Interviewer: The target is the Vibrio UPF0225 protein VR7878_01529: MKKCPCGSQRHYKNCCQPIHRSPEAAKVPAQLMRARYSAYVLGLVDFIVATYHPSCQAENDRQEIEQGTQTHWTKLAVLGAEDGHHTDEGFVSFKAYFEQNGESYSLQERSRFIRENGRWYYIDGEFTDNDSSFM

The starting design is a 93-residue minibinder: GLASILKVAARVLNPIPDPRAMRELREIAERYSREELERIVELAVEEIMAEVARKLRAKGREAEAEAIVREMREELLERGRALVARLVAERDR

Folding the sequences together gives this model.
Amino acid sequence: MKKCPCGSQRHYKNCCQPIHRSPEAAKVPAQLMRARYSAYVLGLVDFIVATYHPSCQAENDRQEIEQGTQTHWTKLAVLGAEDGHHTDEGFVSFKAYFEQNGESYSLQERSRFIRENGRWYYIDGEFTDNDSSFM
Amino acid sequence: GLASILKVAARVLNPIPDPRAMRELREIAERYSREELERIVELAVEEIMAEVARKLRAKGREAEAEAIVREMREELLERGRALVARLVAERDR
């Protein structure tokens, strides 16, 4: 029985797996954000595509999404969550760590989520402090 | 301007995909030649490499920085050139 890759210290079956099976199981943006991160760790490209808001047309970027799942993700830190302008909008700030060429890097993003038809979607985000993960 | 175009290119080279940046880069690709797009990618890679080198020096890893930067530059340039080829092919369909 494995710990969830999202870093919550809960077992996967009790953390992100229900959301990977059924995206609507994410009750708040932070749960969806953790499930999307663990999907990158686990290579769950279909889940990542399906949880982008439809306006993102993420199917067009499936190759880039798959490349992102091949990155060696090492740690996730959820920094906070904020309500949006209404109950169907929310924000999650996080820092994700990865290794490349023997070095550890990080990126920090404030991600925006919207709820439509009872289901949360990731729609966009802005990098904070370290807009480029290599810089 | 050029600075904002380079920022978009750098975001596309980020290991987390950014569909908005990809859409913006596709729009940029409609306005520039293949050679210009390749130069944009090269400049974006050099900005990334400069920052990687700076971070390695700050960690006291200066002796290793040259080799690490060389390997990362080659990888990012290969990815960037493949991306340009794909964008040009999509544009020309």

Where do they meet?

Designer: The loop after the binder's first helix lays P15, I16 and P17 against a largely aromatic patch that includes target Y40, W73 and F98. Arginines on binder helices 2 and 4 pair with target D61, E64 and D124, while helices 3 and 4 meet target Q100 to Y105 and the target's tail, F134 and M135. All structures and outcomes here are computed predictions, not measurements.

Interviewer: Call the best design so far the parent sequence. Is the binder mutant with R20K and M72V predicted to improve on it?

Designer: No, they are roughly equal, so neither replacement is kept. In helix 2, lysine gives up the salt bridge to target D124. In helix 4, valine still touches target F134 but no longer reaches N101 or Y105. The contacts don't explain why these losses are tolerated.

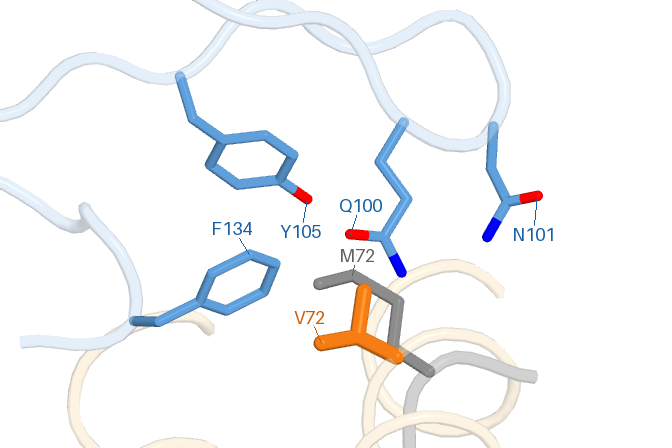
Binder M72V is shown with the old side chain gray, the new one orange, and target Q100, N101, Y105 and F134 blue. Only one of the repeated predictions is pictured each time, with dashes for its possible hydrogen bonds; only those that persist from model to model count as bonds in the text.

Interviewer: Would A10E be preferred over the parent sequence?

Designer: Yes, it is predicted to bind better and is carried forward. Neither residue at this helix 1 position makes steady contact with the target. Elsewhere, binder I16 gains target Y40 and binder I68 gains target N101, so the benefit may be indirect.

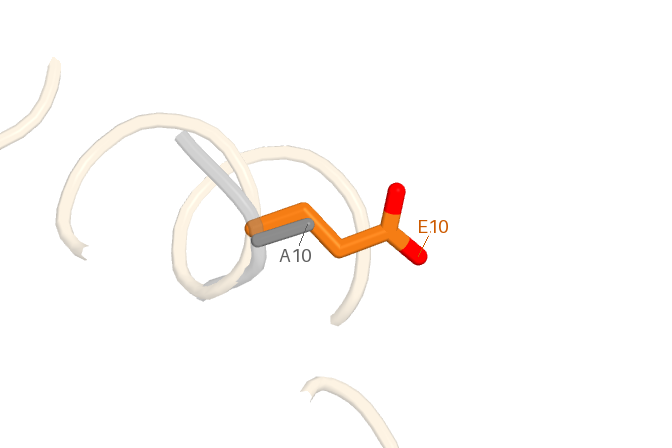
Binder A10E is shown with no target residue close enough to draw.

Interviewer: Does D18N help, hurt or make no difference?

Designer: It helps in the prediction, and it stays. The aspartate in this loop had no stable partner, whereas asparagine hydrogen-bonds to the backbone of target G125 and rests against F127. An amide can donate a hydrogen bond, and shedding a negative charge probably suits this acidic stretch of the target.

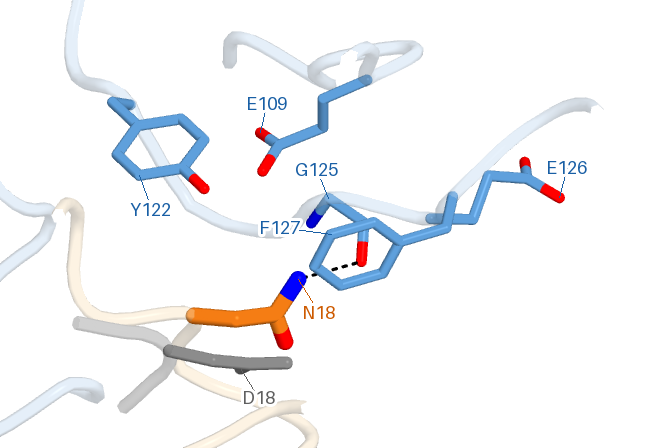
Binder D18N is shown with target E109, Y122, G125, E126 and F127.

Interviewer: What does I68L do to affinity?

Designer: Predicted affinity decreases, so isoleucine stays. Both side chains touch target N101 from helix 4, but in the mutant, binder V52 loses target F134 and binder K55 loses target Y105. Moving the side chain's branch may disturb neighbouring helix 3.

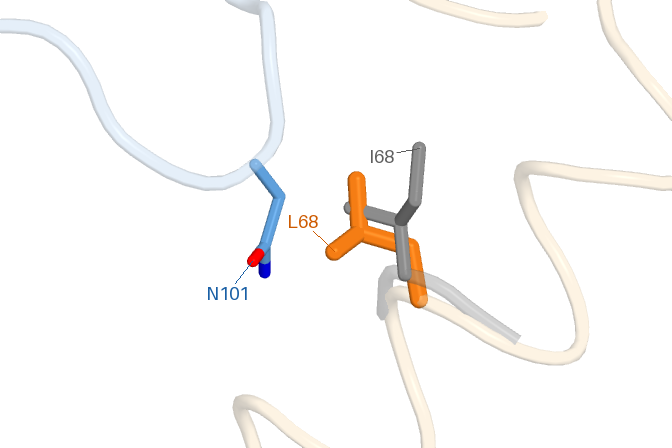
Binder I68L is shown beside target N101.

Interviewer: Is the binder improved by R20H?

Designer: It appears not; modelled binding worsens. Arginine lies against target D124 and forms a salt bridge with it, while histidine only grazes it. Binder N18 also loses target F127. Since lysine was tolerated in the earlier pair without that bridge, the problem may be the loss of positive charge, as histidine is mostly neutral.

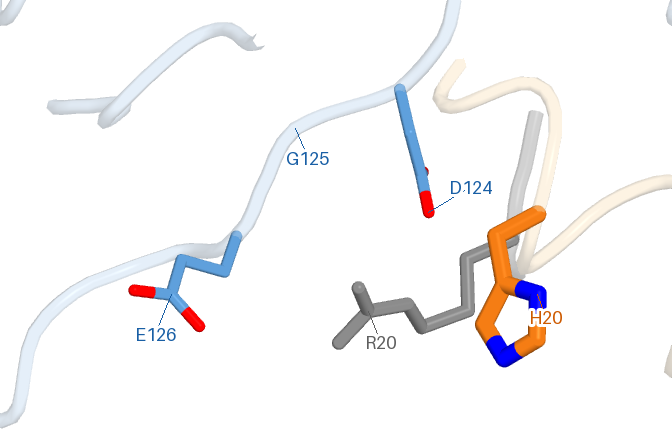
Binder R20H is shown with target D124, G125 and E126.

Interviewer: Is R11L predicted to be an improvement?

Designer: No, it is a step backward. Arginine reaches from helix 1 to lie against target F127, and leucine finds no lasting contact. Binder E10 picks up F127, but binder N14 loses its hydrogen bond to target S133. Reach seems to matter more here than hydrophobicity.

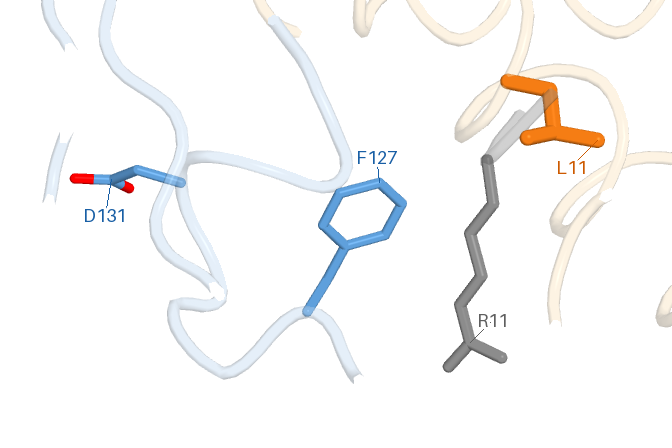
Binder R11L is shown with target F127 and D131.

Interviewer: Would V52W engage the target better than the parent sequence?

Designer: No, the parent sequence is expected to bind far better. Either residue touches target F134 from helix 3, but with tryptophan, binder K55 loses target Y105 and its hydrogen bond to the S104 backbone. The large ring probably crowds the packing around the target's tail.

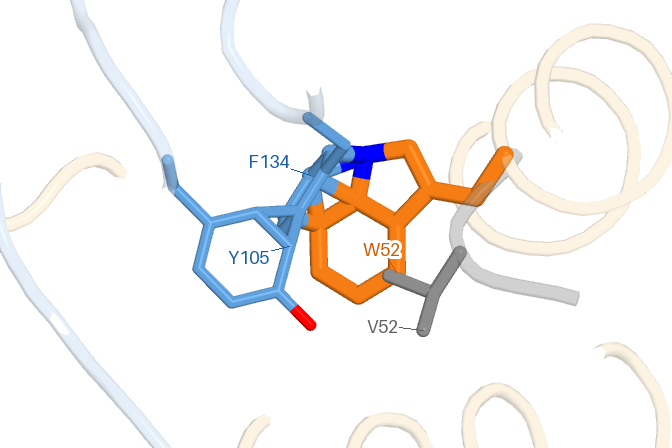
Binder V52W is shown with target Y105 and F134.

Interviewer: How would you rate P15W together with K55I?

Designer: The pair hurts predicted binding badly. The loop proline fits against target T71, W73 and F98; tryptophan keeps only F98 of these and adds M135. In helix 3, isoleucine forfeits the lysine's salt bridge to target E103 and its hydrogen bonds to the S104 and M135 backbones, which a hydrocarbon side chain cannot make. Either replacement could be responsible.

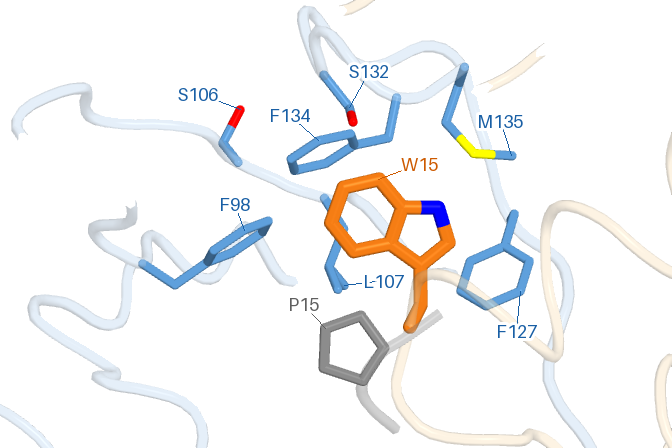
Binder P15W is shown with target F98, L107, F127, F134 and M135.

Interviewer: How do I68L and L76F together affect affinity?

Designer: Computed affinity falls. On helix 4, L68 keeps target N101 and adds E103, and F76 touches target F134 as leucine did. Binder K55, however, lets go of target M135. I68L was already unfavorable alone, so the phenylalanine's share is unclear.

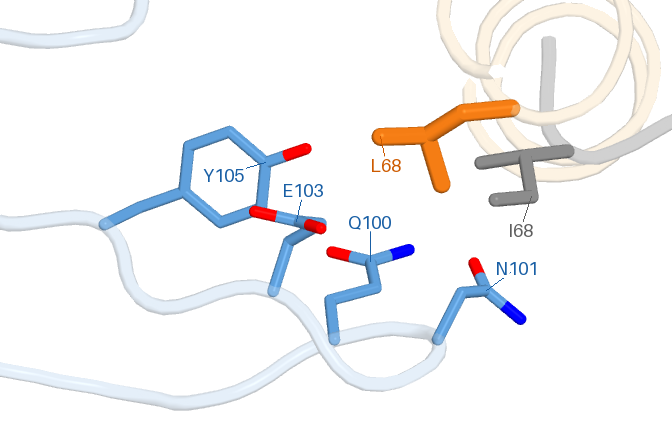
Binder I68L is shown with target Q100, N101, E103 and Y105.

Interviewer: Does R20F improve the binder?

Designer: It appears not; predicted binding is far worse. Phenylalanine trades the salt bridge with target D124 for contact with F127, and binder R86 loses its bridge to target D61. Taken with lysine and histidine, this suggests that the position prefers a flexible, positive side chain to a ring.

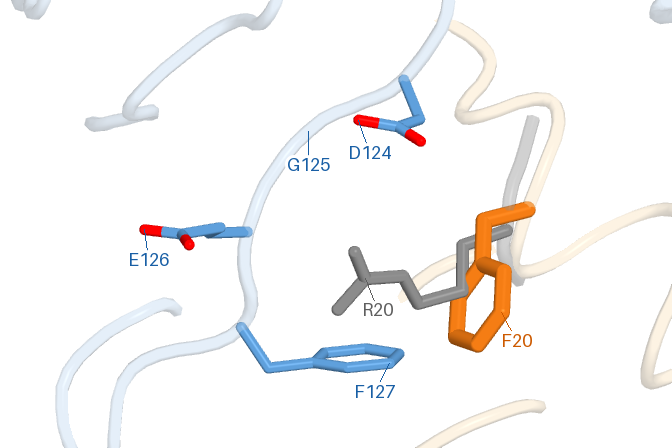
Binder R20F is shown with target D124, G125, E126 and F127.

Interviewer: Is I16F with P19W predicted to improve on the parent sequence?

Designer: No, it is a large step backward. In the loop, F16 keeps target Y40, W73 and L107 and adds F94. At the start of helix 2, W19 hydrogen-bonds to the backbone of target C56 but loses the proline's contacts with Y52 and Y122. The backbone of binder P17 also loses its hydrogen bond to target Y52. Added bulk at either position may unseat the loop.

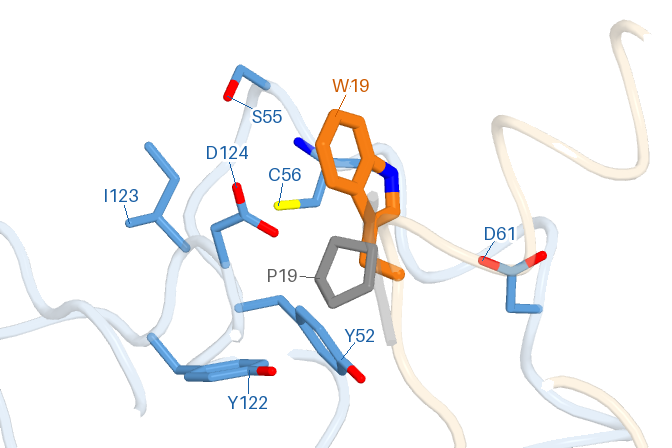
Binder P19W is shown with target Y52, C56, Y122 and D124.

Interviewer: Would P15F be preferred?

Designer: No, the parent sequence has better modelled binding. Phenylalanine keeps target F98 and reaches L107 and F134, but, like tryptophan, it leaves T71 and W73. Proline's compact ring and restricted backbone probably suit this spot better than a large aromatic group.

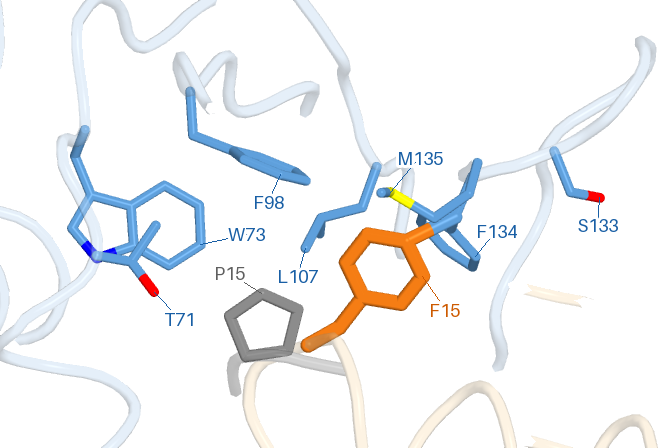
Binder P15F is shown with target T71, W73, F98, L107 and F134.

Interviewer: Is P15T with P17S helpful, harmful or neutral?

Designer: It is predicted to be very harmful. In the parent sequence, P15 sits in its aromatic patch and P17 lies against target Y40, E64 and I65. The mutant cannot be placed reliably on the target, so its contacts are unknown. Exchanging both prolines for small polar residues may cost both loop rigidity and nonpolar surface.

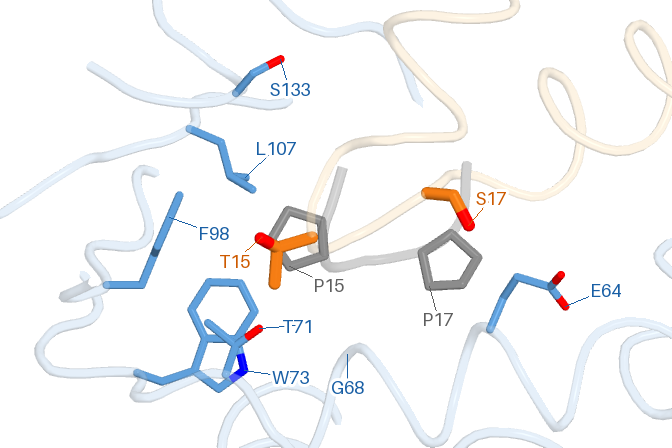
Binder P15T and P17S are shown with target E64, T71, W73 and F98.

Interviewer: What is the effect of A3R and A21Q on affinity?

Designer: Predicted affinity increases, and both join the parent sequence. Neither alanine had a steady target contact, nor does R3 in helix 1, but Q21 in helix 2 reaches target F127. Binder E10 also gains target M135, and binder N14 hydrogen-bonds to the backbone of target S133. The glutamine's packing could help, as could extra positive charge against an acidic site, but their effects can't be separated.

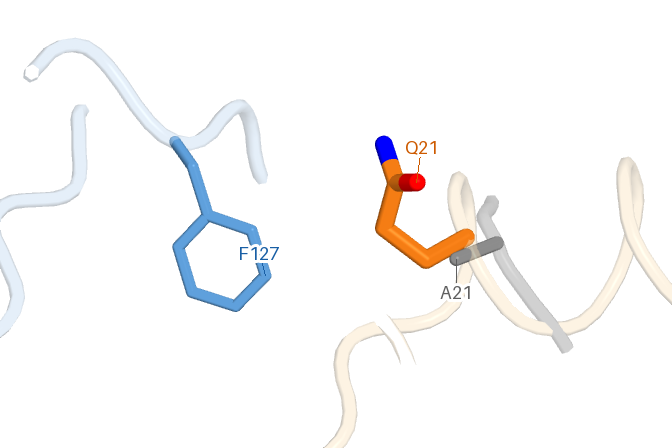
Binder A21Q is shown beside target F127.

Interviewer: Is this binder improved by M72V alone?

Designer: It appears not; computed binding worsens sharply. Methionine spans target Q100 and F134, whereas valine touches only N101, and the contacts around the target's tail rearrange. The same replacement was tolerated alongside R20K in the starting design, so the value of methionine's reach seems to depend on the rest of the sequence.

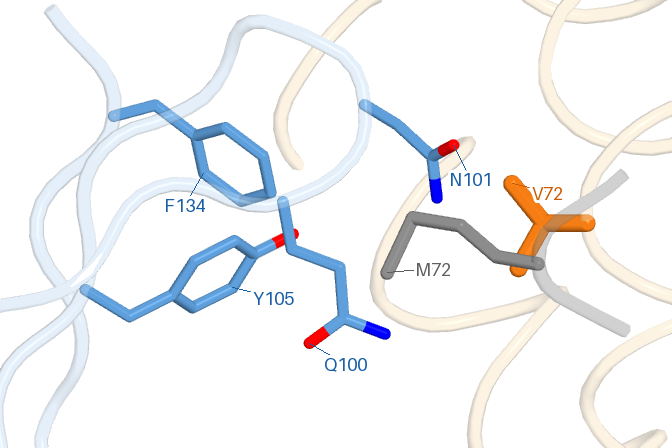
Binder M72V is shown with target Q100, N101, Y105 and F134.

Interviewer: Is N18D with M22K predicted to be an improvement?

Designer: No, it is a major setback. In the parent sequence, N18 now hydrogen-bonds to target E109 and lies against G125 and F127, while M22 in helix 2 only brushes target D61. The mutant has no dependable bound arrangement. Restoring a negative charge near target E109 is a plausible cause, given the earlier gain from D18N, though the lysine may contribute.

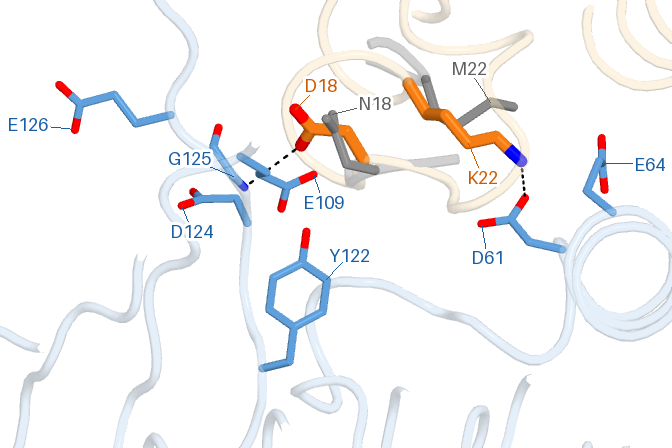
Binder N18D and M22K are shown with target D61, E64, E109, D124 and G125.

Interviewer: Would P15V with N18F be preferred for engaging the target?

Designer: No, the parent sequence is predicted to bind far better. The mutant lacks both the proline that meets target W73 and the amide that bonds to target E109. Its placement is too uncertain to read contacts from, or to say which loss matters more.

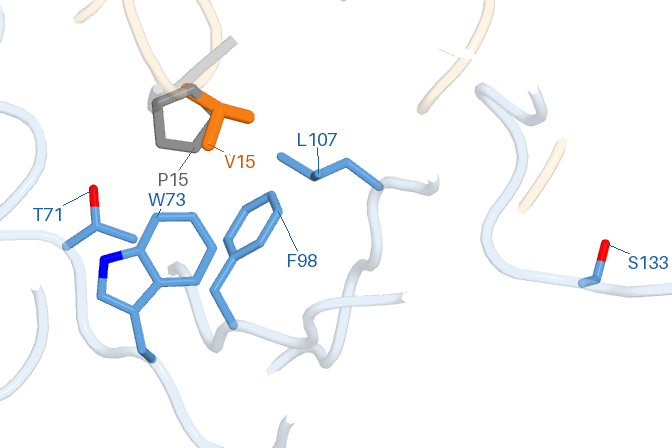
Binder P15V is shown with target T71, W73, F98, L107 and S133.

Interviewer: Which design is best overall?

Designer: The one carrying A3R, A10E, D18N and A21Q, which has a confidently modelled interface and is predicted to bind far better than the start: GLRSILKVAERVLNPIPNPRQMRELREIAERYSREELERIVELAVEEIMAEVARKLRAKGREAEAEAIVREMREELLERGRALVARLVAERDR

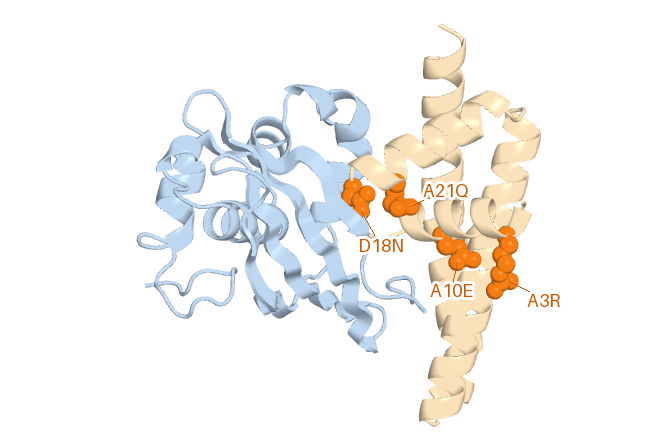
The whole final complex is shown with the target pale blue, the binder pale orange, and side chains that differ from the start as orange spheres.

Interviewer: What does this target want from a binder?

Designer: The predictions favor compact, nonpolar residues in and just after the loop: P15 against target T71, W73 and F98, I16 against target Y40 and W73, and P19 against target Y52 and Y122. They favor a neutral amide at binder position 18, and side chains long enough to reach target F127, such as R11 and possibly Q21.

Positive side chains face the target's acids. In the best design, binder R20 pairs with target E126, R23 with D124, R26 and R86 with D61, and K59 and R61 with E103. The target's tail is held by nonpolar binder I48, M72 and L76, with K55 hydrogen-bonding to its backbone.

The predictions disfavor aromatic replacements at binder positions 15, 20 and 52, leucine at 11 or 68, and, in the improved sequence, valine at 72. They also argue against enlarging 16 and 19 together or removing both loop prolines.